The binder covered one face of a helix in the addiction module toxin RelE from the Parcubacteria group, along with the neighbouring strands and loops. This surface mixed small alanines and larger nonpolar side chains with charged residues.

Target sequence: MAWVYIEREQFVRLCEKVGVSCAVREAICAWAPTVTNKFETSRQKLVYRSPNNRYEAWAAGIPNPDSNKGKSGGYRIVYFIDLVEGAINLDFIAERNELGFRDEGHRKKDRYNEYIRGLKDYLKTLE

Starting minibinder, 87 residues: SPRRLAEAIVRAIRIFLGLDGPPEARGEEEEDAYTLRARVTSPKAPEILSEGQTLSRERPTSDGLIIHITVSRDGDSLIIDVRVRRA

In silico complex, binder last:
């Protein structure tokens, strides 16, 4: 089965805002389907499976390939998979620093959690 | 440049997948295109792509390039083909 890869408008906008390089953006598109063997790891986690079992949302931390030049936090991406159509939908990206991902922190983690809740609500409504 | 972009894409994919070691890679330069085929052998390859899975994507860039990426599996190897051409 050949996977269809969809960049949702929000993902494109966020890539531009973050300044994600062309190579990293293309590598993300090639990478996400290769990890859909659905094993949770330290770098990727299943976030939600829709009640009809058609959609799965996944979150992953990816390193910055250019980190050799200094300290880098890498990126957090969120995508969801349509298991019926065989589509991978890139939905979110941010720098880990901006999210406060490793902190018990307040406002940045709250925005991420709010996004996740909205995504779950969205996928729950899809047929 | 097409060559630098193709090399950067392959490197990023390897890093994202946690693949160790240098790939066996072959580049081919043409007048308006560069094609890079990389083979990365790893016991992780079957865990990364299921039997029969192939990823293929073609996308234009704002810089007038067209990028075609294919990732497939040959046994314990992932095959990453990147072609960058000028439109």
């Amino acid at each position: 089965m050949a996977w269809v890869y969809i960049e949702r408008e929000q993902f494109v906008r966020l890539c531009e805002k973050v300044g994600v390089s062309c190579a990293v953006r293309e590598a993300i598109c090639a990478w996400a389907p290769t990890v859909t063997n659905k094993f949770e790891t330290s770098r990727q986690k299943l976030v939600y499976r829709s009640p009809n079992n058609r959609y799965e949302a996944w979150a992953a931390g990816i390193p910055n390939p250019d980190s050799n030049k200094g300290k880098s936090g890498g990126y957090r991406i969120v995508y969801f998979i349509d298991l019926v159509e065989g589509a991978i939908n890139l939905d979110f990206i941010a720098e880990r620093n901006e999210l406060g991902f490793r902190d018990e922190g307040h406002r940045k983690k709250d925005r991420y959690n709010e996004y996740i809740r909205g995504l779950k609500d969205y996928l729950k409504t899809l047929e | 440049s097409p060559r630098r972009l193709a090399e950067a894409i392959v490197r990023a994919i390897r890093i994202f997948l946690g693949l160790d070691g240098p790939p066996e890679a072959r580049g081919e330069e043409e007048e308006d295109a560069y094609t890079l085929r990389a083979r990365v052998t790893s016991p992780k390859a079957p865990e990364i792509l299921s039997e029969g899975q192939t990823l293929s994507r073609e996308r234009p860039t704002s810089d007038g390039l067209i990028i075609h990426i294919t990732v497939s599996r040959d046994g314990d190897s992932l095959i990453i083909d990147v072609r960058v051409r000028r439109a």

All structures and changes in binding described here were computed predictions, and none was checked by experiment.

The first design changed phenylalanine 16 to leucine, glycine 18 to serine and arginine 59 to glutamate. In the binder's first helix, Phe16 had nestled among the target's Ala27, Ile28, Trp31, Ile62, Pro63 and Pro65. The glycine had no steady partner, and the arginine, on strand 3, formed a salt bridge with target Glu26. The modelled interface deteriorated sharply. No reliable pose emerged, but a smaller nonpolar anchor and repulsion from Glu26 were plausible causes.

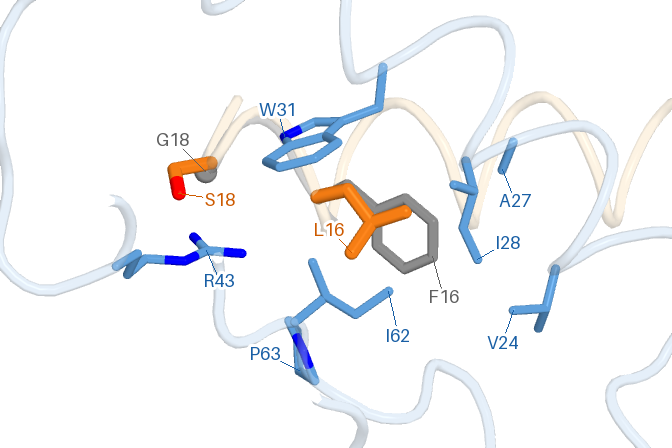
Phenylalanine 16 to leucine and glycine 18 to serine, overlaid on the parent's pose near target Ile28, Trp31 and Ile62, with old side chains gray, new ones orange and target residues blue. Dashes in these pictures mark polar contacts in a single prediction; only those that persist from model to model count as bonds in the text.

Arginine 14 to methionine was next paired with valine 71 to isoleucine. The helical arginine had made no lasting contact, while the valine, on strand 4, grazed target Ala30. The modelled interface improved, and this design became the parent. Met14 stayed uninvolved, but binder Ile71 and Ile69 settled against Ala30, suggesting that the extra carbon filled a gap.

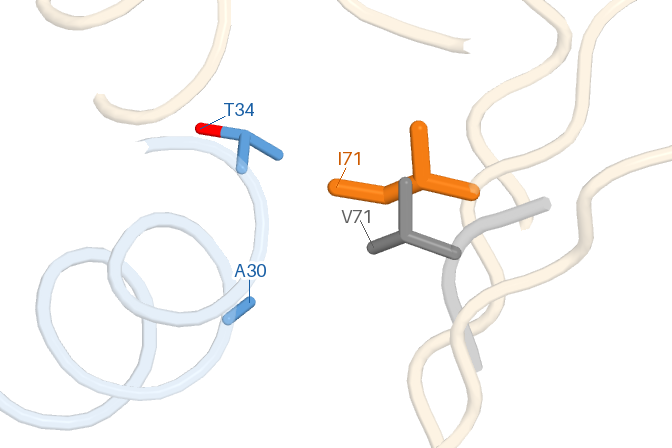
Valine 71 to isoleucine beside target Ala30 and Thr34.

Alanine 12 to methionine and isoleucine 13 to valine altered helix residues that lay against target Pro65 and Ala27, respectively. A large deterioration of the modelled interface followed. The binder could not be placed with confidence, so crowding by methionine remained only a guess.

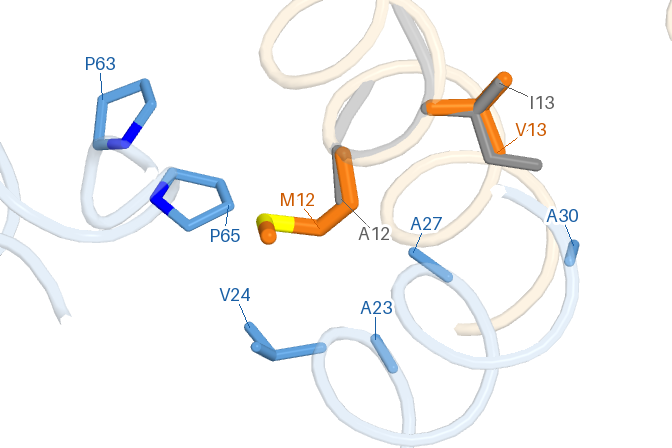
Alanine 12 to methionine and isoleucine 13 to valine, overlaid on the parent's pose near target Ala27 and Pro65.

Glutamate 31 to proline, in a loop without steady target contact, accompanied isoleucine 71 to valine, at the contact with target Ala30. The modelled interface deteriorated. Valine lost that contact, and binder Arg59 lost a salt bridge to target Glu7, consistent with isoleucine having helped this parent.

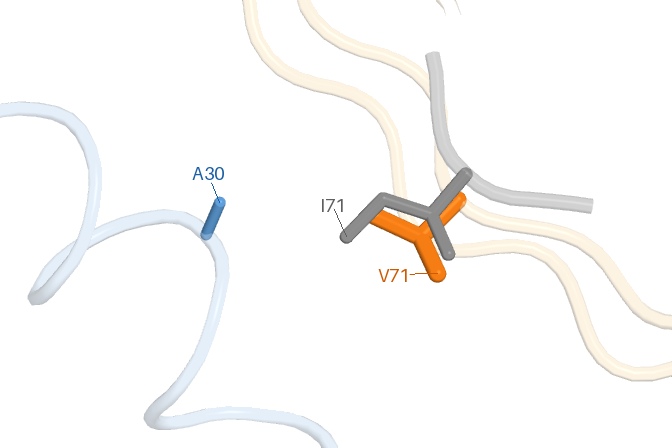
Isoleucine 71 to valine beside target Ala30.

Another design combined arginine 37 to serine, threonine 54 to isoleucine and isoleucine 69 to tryptophan. Only Ile69, on strand 4, had engaged the target, at Glu26 and Ala30. The modelled interface improved greatly, and all three mutations passed into the new parent. Trp69 spread across target Glu26, Cys29 and Ala30 and hydrogen-bonded to Glu26, whereas Ile54 merely brushed target Met1 and Ser37 found no partner. The indole, a broad ring with a hydrogen-bond donor, probably suited this partly polar patch, though its effect was not isolated.

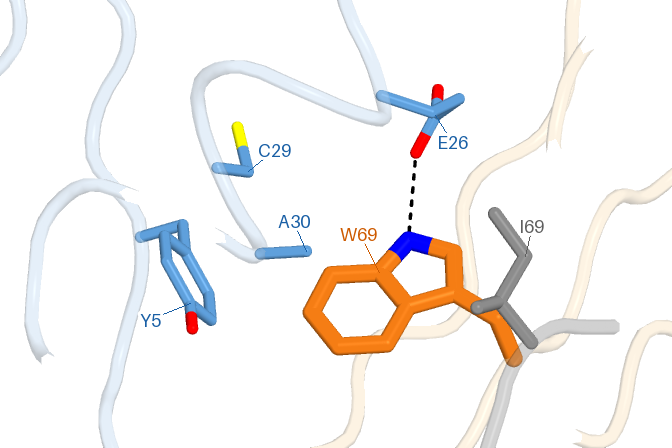
Isoleucine 69 to tryptophan among target Tyr5, Glu26, Cys29 and Ala30.

Alanine 12 to phenylalanine came with arginine 59 to histidine. The alanine had lightly touched target Ala23, Ala27 and Pro65, and the arginine had paired with target Glu26. Here the modelled interface deteriorated. Phe12 reached target Ala23, Val24, Pro65 and Asp66, but histidine formed no salt bridge, and binder Leu5 and Ile15 lost packing, perhaps because the bulky ring displaced their helix.

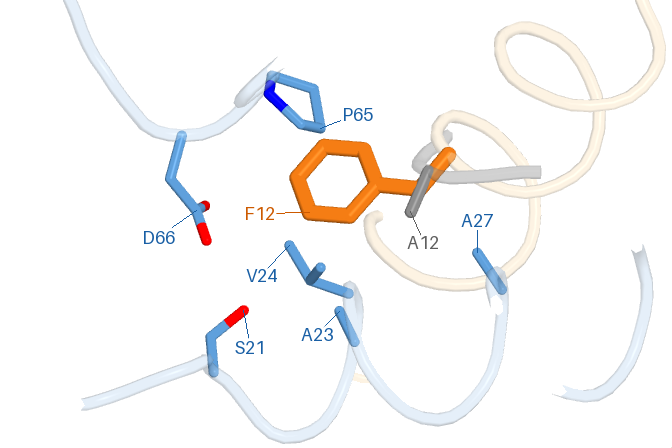
Alanine 12 to phenylalanine near target Ala23, Val24, Pro65 and Asp66.

Next came arginine 11 to lysine, methionine 14 to arginine and tryptophan 69 to valine. The arginine had skimmed target Asp66, the methionine was free, and the tryptophan covered target Glu26, Cys29 and Ala30. The modelled interface deteriorated severely. The new helix residues made little or no contact, and Val69 scarcely reached the target, making the loss of the indole's packing and hydrogen bond the likeliest cause.

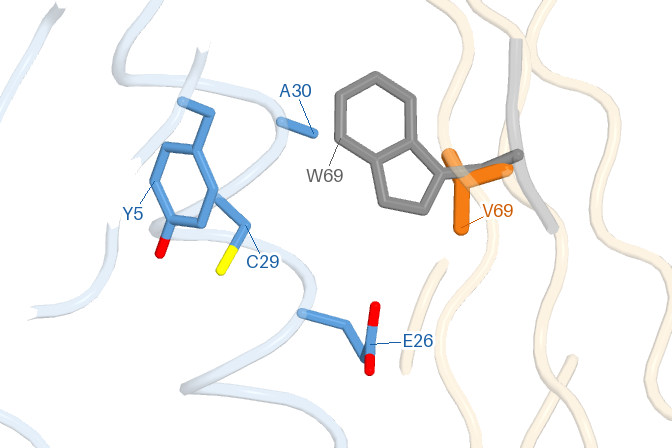
Tryptophan 69 to valine beside target Glu26, Cys29 and Ala30.

Leucine 17 to methionine, isoleucine 48 to phenylalanine and leucine 55 to glutamate replaced side chains resting on target Trp31, Thr34 and Pro33, respectively. The result was a much deteriorated modelled interface. Yet all those contacts survived, and Glu55 added hydrogen bonds to target Tyr5 and the backbone of Trp3. The cost may have come from partly burying a charge, or from binder position 48 losing its backbone hydrogen bond to target Asn37.

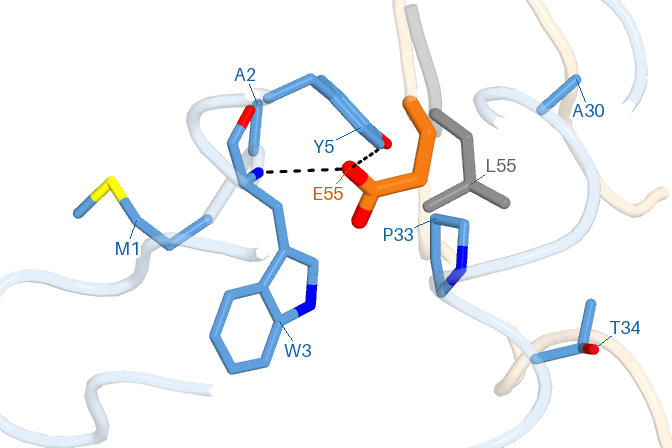
Leucine 55 to glutamate near target Trp3, Tyr5 and Pro33.

Methionine 14 to leucine was combined with phenylalanine 16 to serine and arginine 57 to phenylalanine. The methionine had no partner, Phe16 filled the pocket by target Trp31, and Arg57, on strand 3, bridged target Glu7 and Glu26. The modelled interface deteriorated greatly, leaving no dependable pose. Presumably serine could not fill the pocket, nor phenylalanine satisfy the acids.

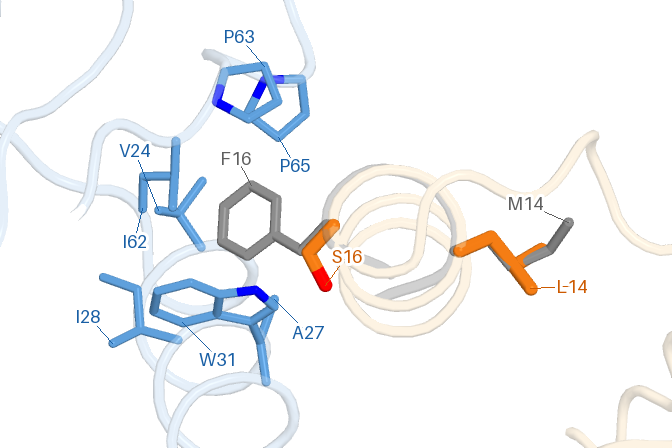
Phenylalanine 16 to serine and methionine 14 to leucine, overlaid on the parent's pose near target Trp31, Ile62 and Pro63.

Isoleucine 9 to phenylalanine and arginine 11 to lysine both lay in the binder's helix, where the isoleucine met target Ala23 and Glu26 and the arginine grazed target Asp66. The modelled interface was essentially unchanged, and the parent was kept. Phe9 lay along target Glu26, Ala27 and Ala30, while Lys11 brushed target Pro65. Packing lost by binder Leu17, Arg57 and Trp69 may have offset the gains.

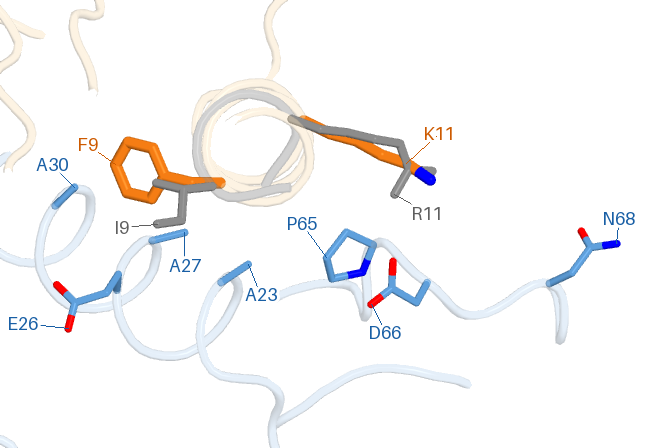
Isoleucine 9 to phenylalanine and arginine 11 to lysine near target Glu26, Ala27, Ala30 and Pro65.

Leucine 5 to phenylalanine and leucine 17 to phenylalanine enlarged helix residues touching target Cys22 and Trp31, respectively. The modelled interface held about level, and neither mutation was retained. Phe17 added target Thr34 while Phe5 lost contact, apparently an even trade.

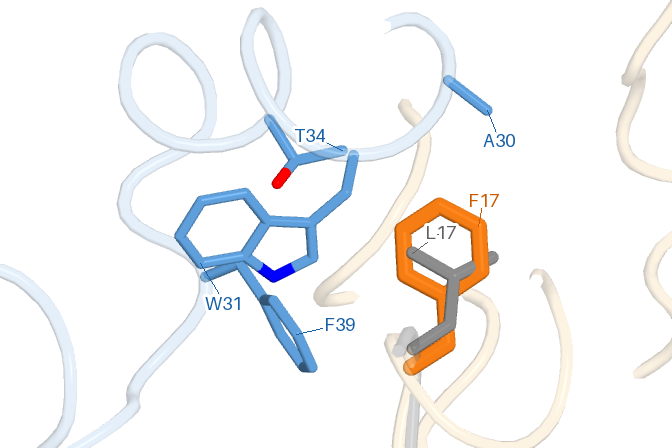
Leucine 17 to phenylalanine beside target Trp31 and Thr34.

Serine 50 to glycine altered a loop residue just touching target Asn37, and arginine 59 to leucine replaced a partner of target Glu26. The modelled interface deteriorated steeply. Leucine still met Glu26 but could not complement its charge, and binder Ile48 lost its hydrogen bond to Asn37, possibly because glycine loosened the loop.

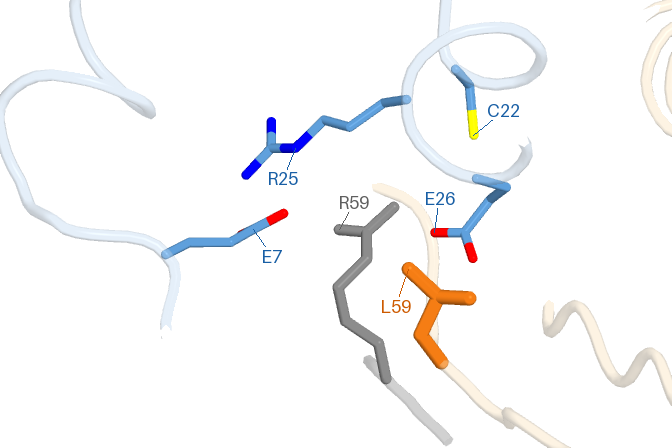
Arginine 59 to leucine near target Glu7, Arg25 and Glu26.

Arginine 11 to phenylalanine and arginine 59 to lysine changed the glancing contact with target Asp66 and the salt bridge to target Glu26. Deterioration of the modelled interface was large. Phe11 rested on target Pro65, and Lys59 paired with target Glu7 instead, still near the like charge of target Arg25. Positive charge alone may not have replaced arginine's reach and shape, although either mutation could have been responsible.

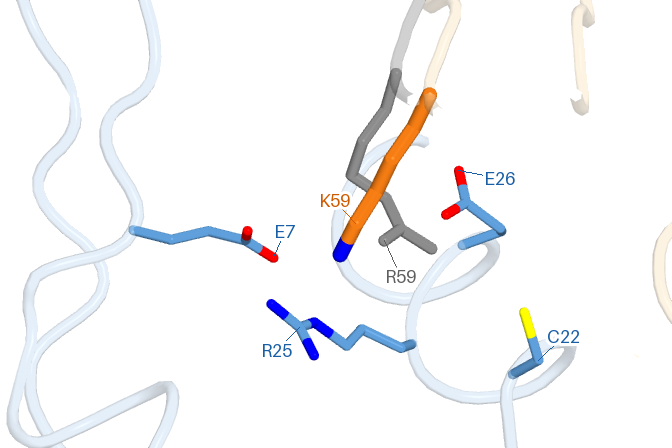
Arginine 59 to lysine near target Glu7, Arg25 and Glu26.

Isoleucine 15 to tyrosine, phenylalanine 16 to isoleucine and tryptophan 69 to serine involved, respectively, the contacts with target Pro63 and Pro65, the Trp31 pocket and the Glu26 patch. The modelled interface deteriorated heavily. Tyr15 kept both prolines, but Ile16 no longer reached target Val24, Ile28 or Pro63, and Ser69 hardly met Glu26. Both smaller residues probably left surface uncovered.

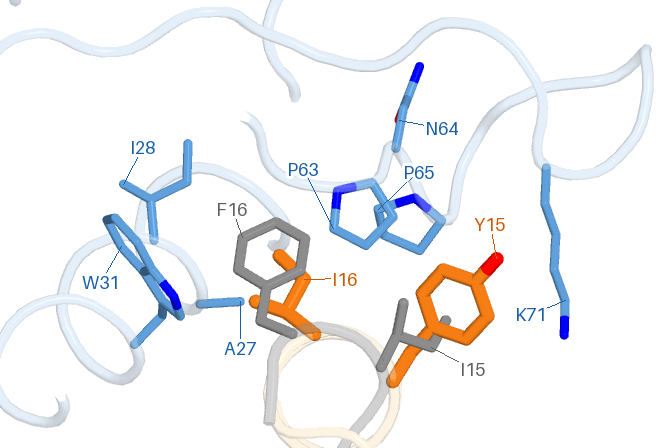
Phenylalanine 16 to isoleucine and isoleucine 15 to tyrosine near target Trp31, Pro63 and Pro65.

Arginine 11 to tyrosine and tryptophan 69 to tyrosine replaced the residue skimming target Asp66 and the ring bonded to target Glu26. The modelled interface deteriorated drastically. With no trustworthy pose, contacts could not explain why, but tyrosine may have been unable to match the indole's breadth and hydrogen-bond geometry.

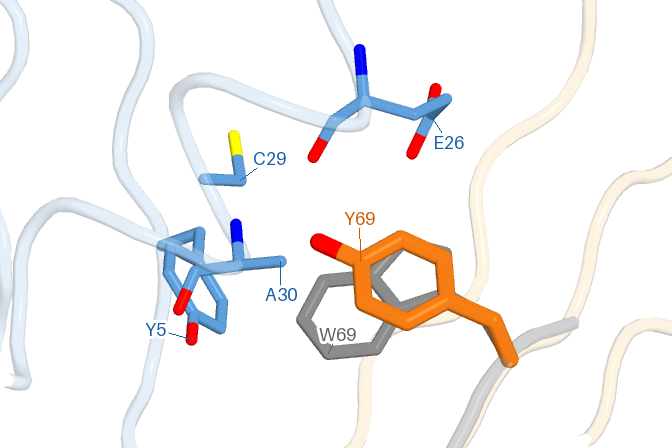
Tryptophan 69 to tyrosine, overlaid on the parent's pose near target Glu26, Cys29 and Ala30.

Isoleucine 13 to alanine, leucine 17 to valine and arginine 57 to asparagine shortened three side chains. On the target, the first had touched Ala27 and Ala30, the second Trp31, and the third Tyr5, Cys29, Glu7 and Glu26. The modelled interface deteriorated by a wide margin. Binder Ala13 and Val17 touched only Trp31, and Asn57 only Tyr5, so lost salt bridges and thinner packing probably both contributed.

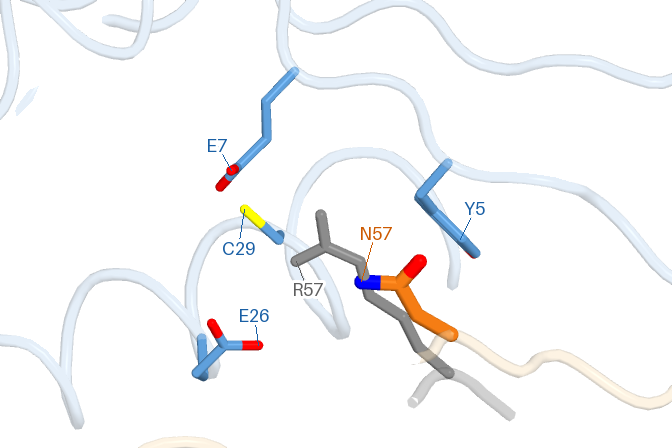
Arginine 57 to asparagine among target Tyr5, Glu7, Glu26 and Cys29.

The best design overall was the fifth, carrying arginine 14 to methionine, arginine 37 to serine, threonine 54 to isoleucine, isoleucine 69 to tryptophan and valine 71 to isoleucine. Its modelled interface was confidently placed and greatly improved over the start.

Final sequence: SPRRLAEAIVRAIMIFLGLDGPPEARGEEEEDAYTLSARVTSPKAPEILSEGQILSRERPTSDGLIIHWTISRDGDSLIIDVRVRRA

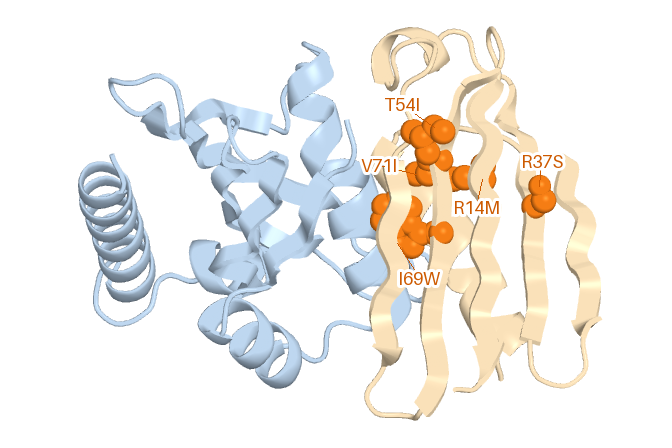
The final complex, with the target pale blue, the binder pale orange and side chains that differ from the start as orange spheres.

The predictions favored a binder with two aromatic anchors: phenylalanine at position 16, in the nonpolar pocket around target Ile28, Trp31 and Ile62, and tryptophan at 69, covering target Cys29 and Ala30 while hydrogen-bonding to Glu26. They also favored arginines at binder positions 57 and 59, both paired with that glutamate, and supporting nonpolar side chains at 9, 13, 15, 17, 48 and 55. Phenylalanine was tolerated at 5, 9 and 17 without evident gain. Because mutations always came in groups, these preferences remained inferences, but the predictions argued against shrinking either anchor, replacing either arginine, adding bulk at position 12 or placing an acid at 55.